The site on this DUF1330 domain-containing protein from Pseudomonadota posed a mixed chemical problem. Exposed phenylalanines on a helix and a neighboring strand lay among acidic and basic side chains, so a partner had to cover a nonpolar patch while accommodating charges of both signs. The starting design was a helical minibinder of 87 residues. All structures and binding effects described here came from computation, not measurement.

Target sequence: MSDKVYVIANFEISNSEEFRNYEKGFFGILKKHGGEFITFDDTPEKIEGEELKGRVAMWTFNSKNEFDSWYNDEEYQKLSKDHRHPNSVMHNLSVIKSLG

Starting binder: NEDEEELLEGMSPEERLEYRIQDLIDFIDNAVLMRKFKLKSIKREYRRGGENAEENVRKMIKELKLFVIDVREDIAEKLEKIEKVLQ

Predicted starting complex, target first:
Amino acid sequence: MSDKVYVIANFEISNSEEFRNYEKGFFGILKKHGGEFITFDDTPEKIEGEELKGRVAMWTFNSKNEFDSWYNDEEYQKLSKDHRHPNSVMHNLSVIKSLG
Amino acid sequence: NEDEEELLEGMSPEERLEYRIQDLIDFIDNAVLMRKFKLKSIKREYRRGGENAEENVRKMIKELKLFVIDVREDIAEKLEKIEKVLQ
Repeated sequence: MSDKVYVIANFEISNSEEFRNYEKGFFGILKKHGGEFITFDDTPEKIEGEELKGRVAMWTFNSKNEFDSWYNDEEYQKLSKDHRHPNSVMHNLSVIKSLG
Repeated sequence: NEDEEELLEGMSPEERLEYRIQDLIDFIDNAVLMRKFKLKSIKREYRRGGENAEENVRKMIKELKLFVIDVREDIAEKLEKIEKVLQ
């Protein structure tokens, strides 16, 4: 049985130059915790419901525990605090369970 | 940065060199992966087509060029740090 979780983020980037510093460090820390990037889309097409604002990105971890270890990693928190928080508006960051 | 410098203070010169080289290898791998996803995003936008596709692709290419420039500068800086360990 898979304990895999999916992470979904929707956020607006307000300073692309500074946000690149977050992007340049993201995958290394993700890999450290066994995470895998799936996709992103800066122009998601609305079919129904509320419009998403800005980038949608998705990645995955083999378990909630690995998500927690990643999110609570001091290296990730510093990367996020220095480069993501001041340069973006997070509209949604959610963890979704896998069906297996 | 300050946290990285604290880690390095506990290392021998050989360990610091290994750390700096591995850090650059990891940085390059991350940058290659990000460029790949950005290129895939450009290809997807072109395939979707539509009224704004060309304009969007042009913006995405501009952003990717800026990313490549930033990465090049960062690689040069990391090489300087490696060279400094040898001094």

Every swap was made in the binder, and each design was built on and compared with the best one so far, called the parent sequence.

## Design 1: Phe37Glu/Phe67Val/Asp70Gln

Binder Phe37 had rested against target Phe27 and Phe37, binder Phe67 against target Arg20 and Lys24, and binder Asp70 had paired with that arginine. Carrying these swaps, the binder was predicted to bind less well than the parent sequence, which was retained. It could not be placed reliably on the target. Losing two aromatic rings and a salt bridge was a plausible cause, though their shares were inseparable.

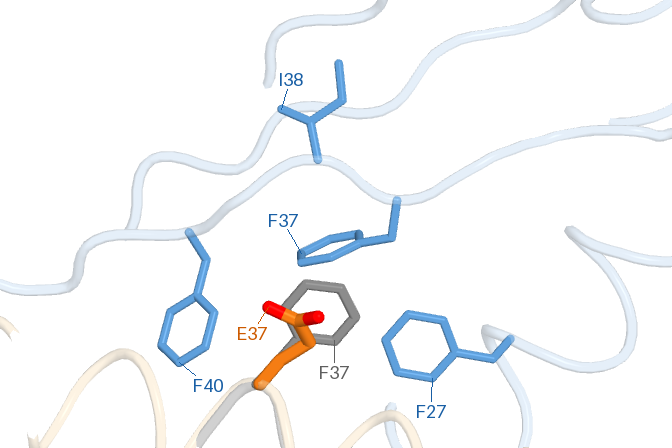
Phe37Glu, laid onto the parent pose near target Phe27, Phe37 and Phe40, with the old side chain gray, the new one orange and target residues blue. Each close-up shows one of several predicted models, with close polar atoms joined by dashes; the discussion ignores those that don't recur across predictions.

## Design 2: Asn30Ser/Val71Ile

Binder Asn30 had hydrogen-bonded to the backbone of target Glu23, Lys24, Phe27 and Gly28, while binder Val71 grazed Lys24. The variant was computed to be a roughly equivalent binder and was not kept. Serine preserved the bonds to target Lys24 and Gly28, isoleucine packed against Lys24, and binder Phe37 reached target Phe40. Added packing may have offset the lost hydrogen bonds.

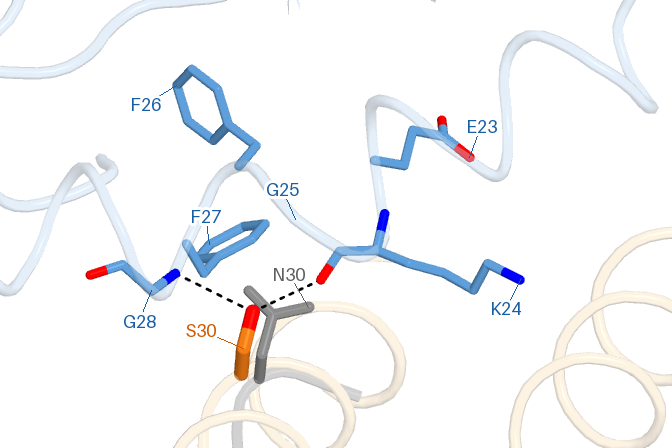
Asn30Ser beside the target stretch from Glu23 to Gly28.

## Design 3: Asp3Asn

Asp3, in the binder's first helix, had only brushed target Lys78. Predicted binding moved neither up nor down appreciably, and the parent sequence stayed. Asparagine made a similarly marginal contact with target Glu74, suggesting that this peripheral charge mattered little.

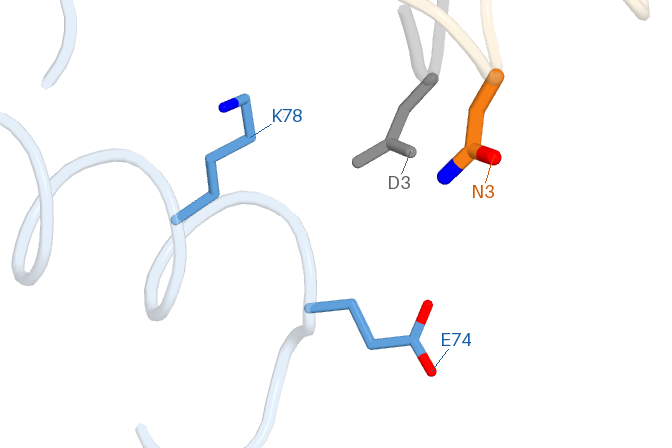
Asp3Asn with target Glu74 and Lys78.

## Design 4: Arg48Lys/Met60Ala

Binder Arg48 had formed a salt bridge with target Asp41, and binder Met60 had no lasting contact. In the modelled complex, the variant bound more favorably and became the parent sequence. Lysine kept the bridge and added hydrogen bonds to target Thr43, including its backbone, while alanine stayed off the interface. Binder Arg44 also bridged to Asp41, and binder Glu45 bonded to Thr43, though close to the like-charged Asp41. This richer polar network probably helped, but neither swap was tested alone.

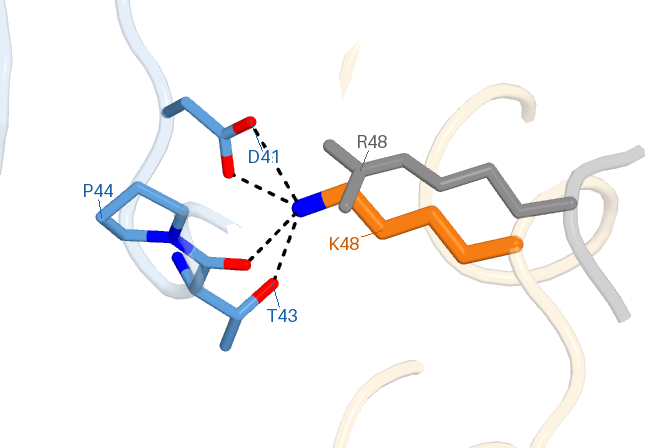
Arg48Lys with target Asp41, Thr43 and Pro44.

## Design 5: Asp70Trp

Asp70, in the binder's third helix, had been salt-bridged to target Arg20. With tryptophan there, predicted binding was severely impaired, and the swap was discarded. No dependable bound arrangement emerged. A bulky neutral ring probably suited this basic patch poorly, since it could not replace the charge pair.

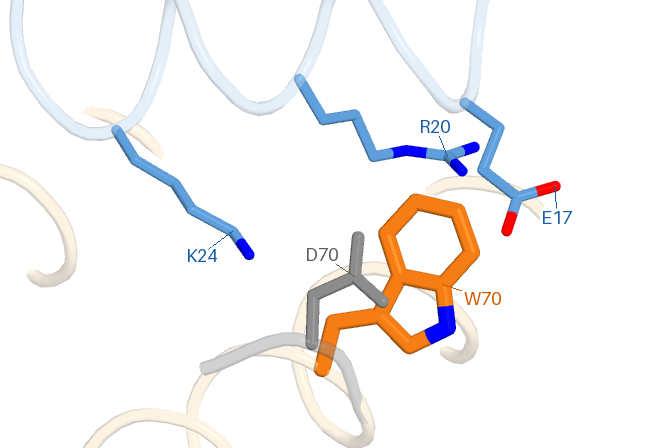
Asp70Trp with target Glu17, Arg20 and Lys24.

## Design 6: Asp26Gly/Glu63Asp

Binder Asp26 had made no persistent contact, whereas binder Glu63 had paired with target Arg20. Set against the parent sequence, the variant was a stronger predicted binder, and both swaps were carried forward. Glycine made no contact either, and the shorter Asp63 lost the salt bridge and lay near the like-charged target Glu23. These contacts did not explain the gain.

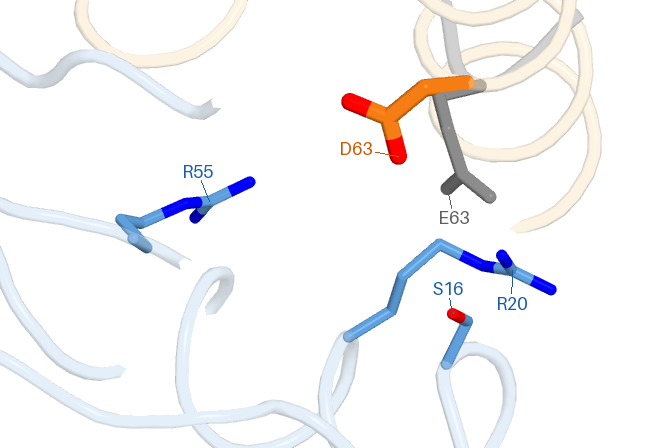
Glu63Asp with target Ser16, Arg20 and Arg55.

## Design 7: Phe37Thr/Asp74Gly

Binder Phe37 had nestled among target Phe27, Phe37 and Phe40, and binder Asp74 had paired with target Lys24. Predicted binding went sharply downward, leaving the parent sequence in place. The position of the binder became uncertain. Threonine was probably too small to cover the aromatic patch, while glycine removed a charge and may have loosened the helix.

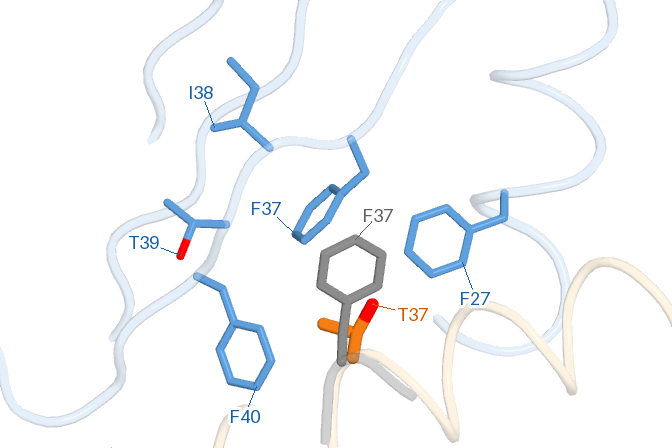
Phe37Thr with target Phe27, Phe37 and Phe40.

## Design 8: Asn56Gln

Binder Asn56 had leaned on target Thr43. In the model, the glutamine variant bound less favorably and was dropped. Glutamine still touched Thr43 and binder Asp63 regained target Arg20, but binder Glu45 lost its packing on Thr43. The longer side chain may have crowded this target loop.

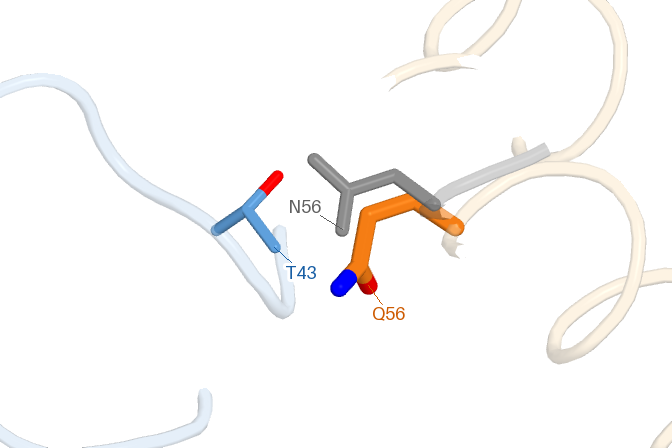
Asn56Gln with target Thr43.

## Design 9: Arg47Glu/Glu54Phe/Lys59Asn

None of the three original residues had touched the target steadily. Carrying these swaps, the binder was improved in predicted binding and became the parent sequence. The replacements also stayed clear of the target, but binder Lys38 now packed on target Phe40, and binder Asp63 paired with target Arg55 while approaching the like-charged Asp42. The benefit was presumably indirect and could not be assigned to one swap.

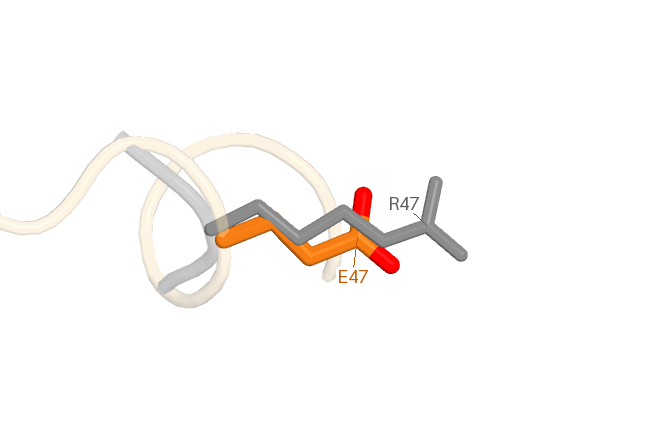
Arg47Glu, with no target residue near enough to be drawn.

## Design 10: Phe37His/Arg44Val/Asp70Tyr

Binder Phe37 had contacted the three target phenylalanines, and binder Asp70 had paired with target Arg20. Binder Arg44 had hydrogen-bonded to target Thr39 and the Phe40 backbone and bridged to Asp41. The variant was computed to be a far weaker binder and was set aside. Histidine still met all three rings, but valine lost the strand contacts and tyrosine merely skimmed target Glu17. The loss of two charged anchors was the likeliest reason, although histidine may have contributed.

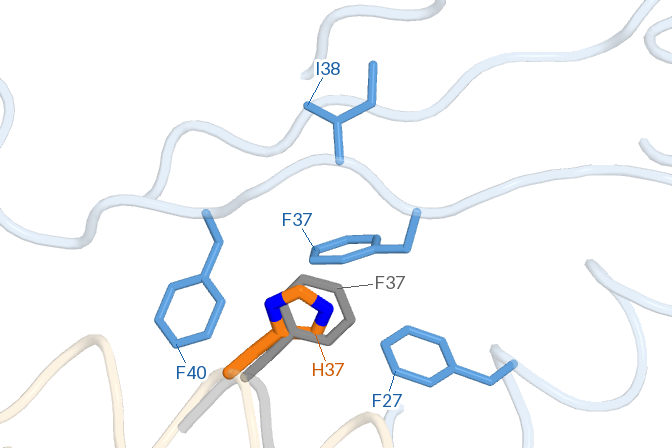
Phe37His with target Phe27, Phe37 and Phe40.

## Design 11: Phe37Leu/Arg44Pro

Both positions lay in the binder's second helix, where Phe37 had covered the target's aromatic patch and Arg44 had gripped the adjoining strand. The predicted direction of binding was steeply downward, and neither swap was kept. The complex could not be modelled with confidence. Proline could supply none of arginine's polar contacts and probably distorted the helix, so the effect of leucine remained unresolved.

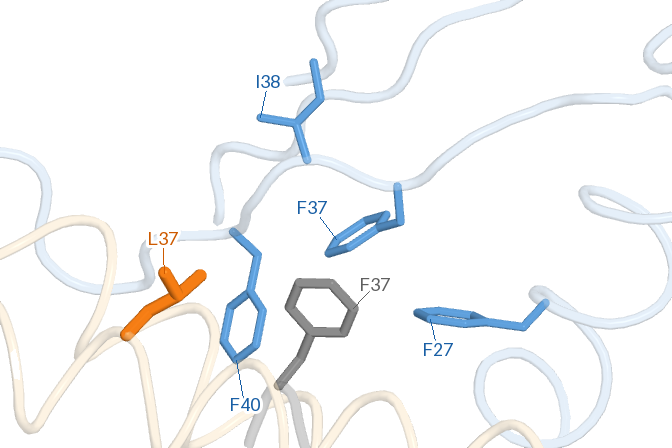
Phe37Leu, laid onto the parent pose near target Phe27, Phe37 and Phe40.

## Design 12: Arg44Asp/Val71Gln

Binder Arg44 had engaged target Thr39, Phe40 and Asp41, and binder Val71 had packed on target Lys24. The variant was modelled to bind much less favorably than the parent sequence, which stood. Glutamine kept the Lys24 contact, but aspartate held nothing. Binder Phe37 gained target Thr39, while binder Asp70 lost its packing on target Arg20. Reversing the charge beside target Asp41 was the probable, though not isolated, cause.

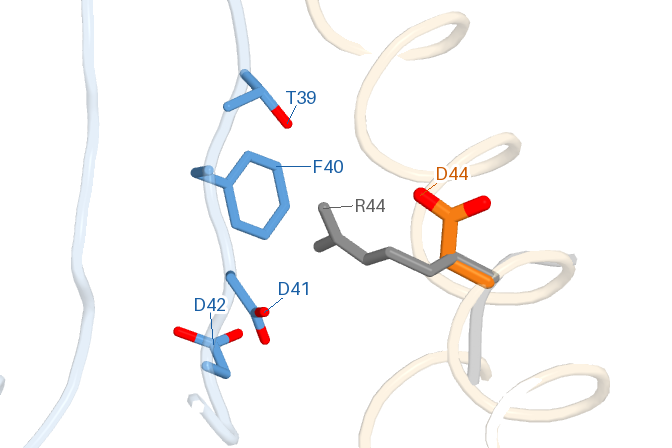
Arg44Asp with target Thr39, Phe40, Asp41 and Asp42.

## Design 13: Asp74Lys

Binder Asp74 had formed a salt bridge with target Lys24. With this swap, the binder was impaired in predicted binding, and aspartate was retained. The new lysine found no stable partner, consistent with a lost charge pair and possible repulsion from the target lysine.

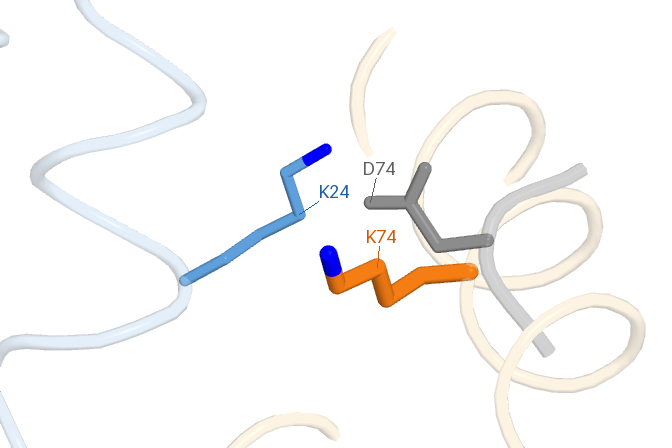
Asp74Lys with target Lys24.

## Design 14: Lys38Arg/Arg44Ile/Phe67Arg

Binder Lys38 had paired with target Glu23 and touched Phe40, close to the like-charged Arg55. Binder Arg44 had held the target strand, and binder Phe67 had lain on target Arg20 and Lys24. The variant was a much weaker predicted binder and was abandoned. No trustworthy placement was found. Isoleucine could not replace the polar bonds, and arginine at binder position 67 would have faced two positive charges; either may have been responsible.

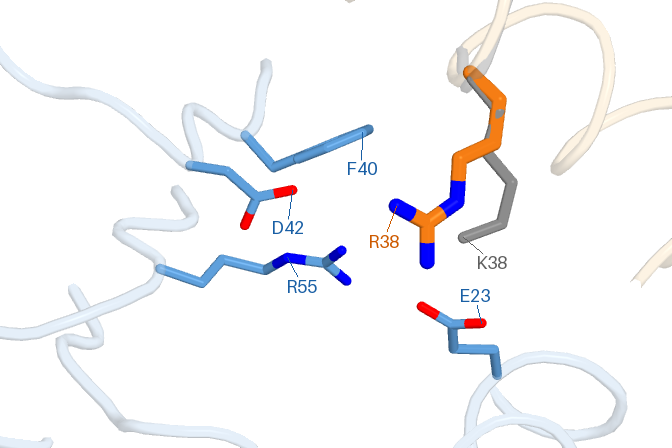
Lys38Arg, laid onto the parent pose near target Glu23, Phe40, Asp42 and Arg55.

## Design 15: Glu45Gln

Binder Glu45 had packed on and hydrogen-bonded to target Thr43, near the like-charged Asp41. Predicted binding showed no clear shift, so the parent sequence stayed. Glutamine bonded to both target residues, but binder Arg44 lost its hydrogen bonds to target Thr39 and Phe40 and its packing on Asp41. These losses may have cancelled the relief of repulsion.

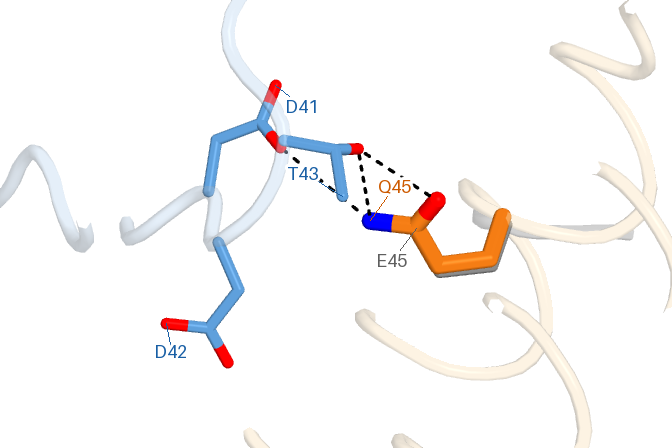
Glu45Gln with target Asp41, Asp42 and Thr43.

## Design 16: Asp70Glu

Binder Asp70 had packed on and paired with target Arg20. In the modelled complex, the glutamate variant bound more favorably and became the parent sequence. It bridged to both target Arg20 and Lys24, despite nearing the acidic Glu17. Binder Asp63 moved from target Arg55 and Asp42 to Arg20, and binder Lys38 left target Phe40. The extra methylene probably let one carboxylate reach two basic partners.

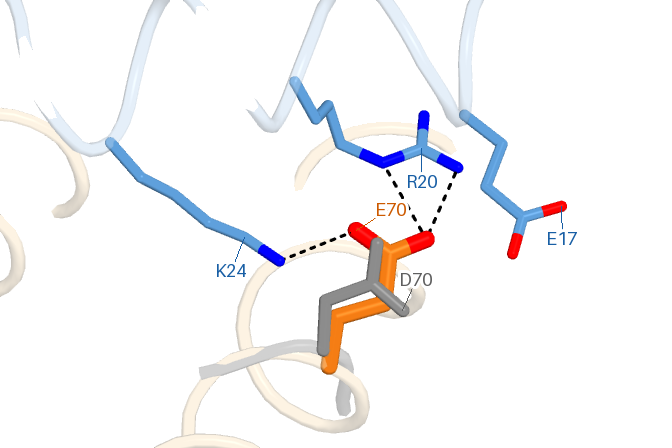
Asp70Glu with target Glu17, Arg20 and Lys24.

## Design 17: Ser41Asn/Glu45Gln

Binder Ser41 had sat against target Phe40, and binder Glu45 had contacted target Thr43 near Asp41. Carrying both swaps, the binder was predicted to bind less well, and they were not adopted. Asparagine still touched Phe40 and glutamine bonded to Thr43, but neither binder Gln45 nor Asn56 packed on that threonine. Because Glu45Gln alone had been neutral in an earlier parent, the larger residue at position 41 was the likelier cause.

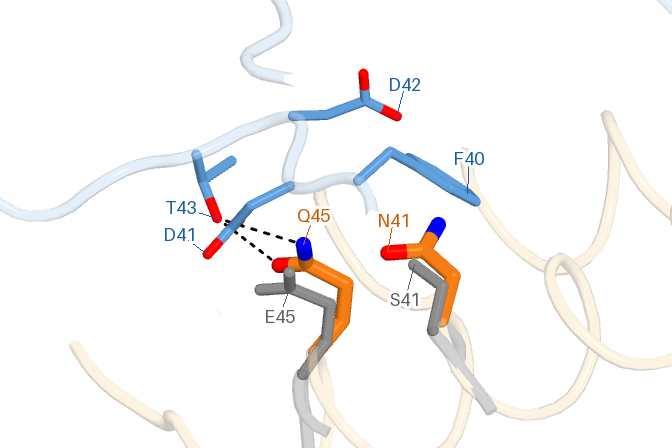
Ser41Asn/Glu45Gln with target Phe40, Asp41, Asp42 and Thr43.

## Final sequence and site preferences

Design 16 was the best overall, carrying Asp26Gly/Arg47Glu/Arg48Lys/Glu54Phe/Lys59Asn/Met60Ala/Glu63Asp/Asp70Glu. It was predicted to bind far better than the starting design, with a confidently modelled interface.

Final binder: NEDEEELLEGMSPEERLEYRIQDLIGFIDNAVLMRKFKLKSIKREYEKGGENAFENVRNAIKDLKLFVIEVREDIAEKLEKIEKVLQ

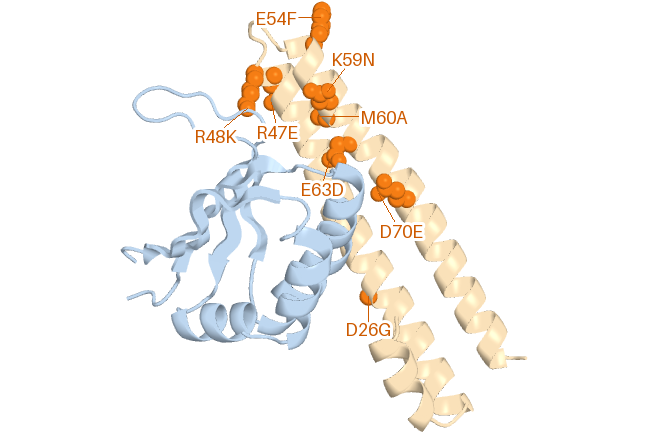
The final complex, with the target pale blue, the binder pale orange and side chains that differ from the start as orange spheres.

The predictions favored a nonpolar center flanked by complementary charges. Binder Leu33, Met34 and Phe37 covered target Phe27, with Phe37 also reaching target Phe37, while binder Asn30 bonded to the target helix backbone. Along the target strand and loop, the favored binder residues were Arg44 and Lys48 opposite Asp41, a small serine at 41 against Phe40, and asparagine at 56 beside Thr43. Target Arg20 and Lys24 were best met by binder acids at 63, 70 and 74, particularly glutamate at 70, with binder Phe67 lying across both.

The predictions disfavored a bulky aromatic at binder position 70, a positive charge at 74 and a longer amide at 56. Every design replacing binder Phe37, Arg44 or Phe67 also fared worse, although always with other swaps present, so the models favored keeping both rings and the arginine without establishing the worth of each.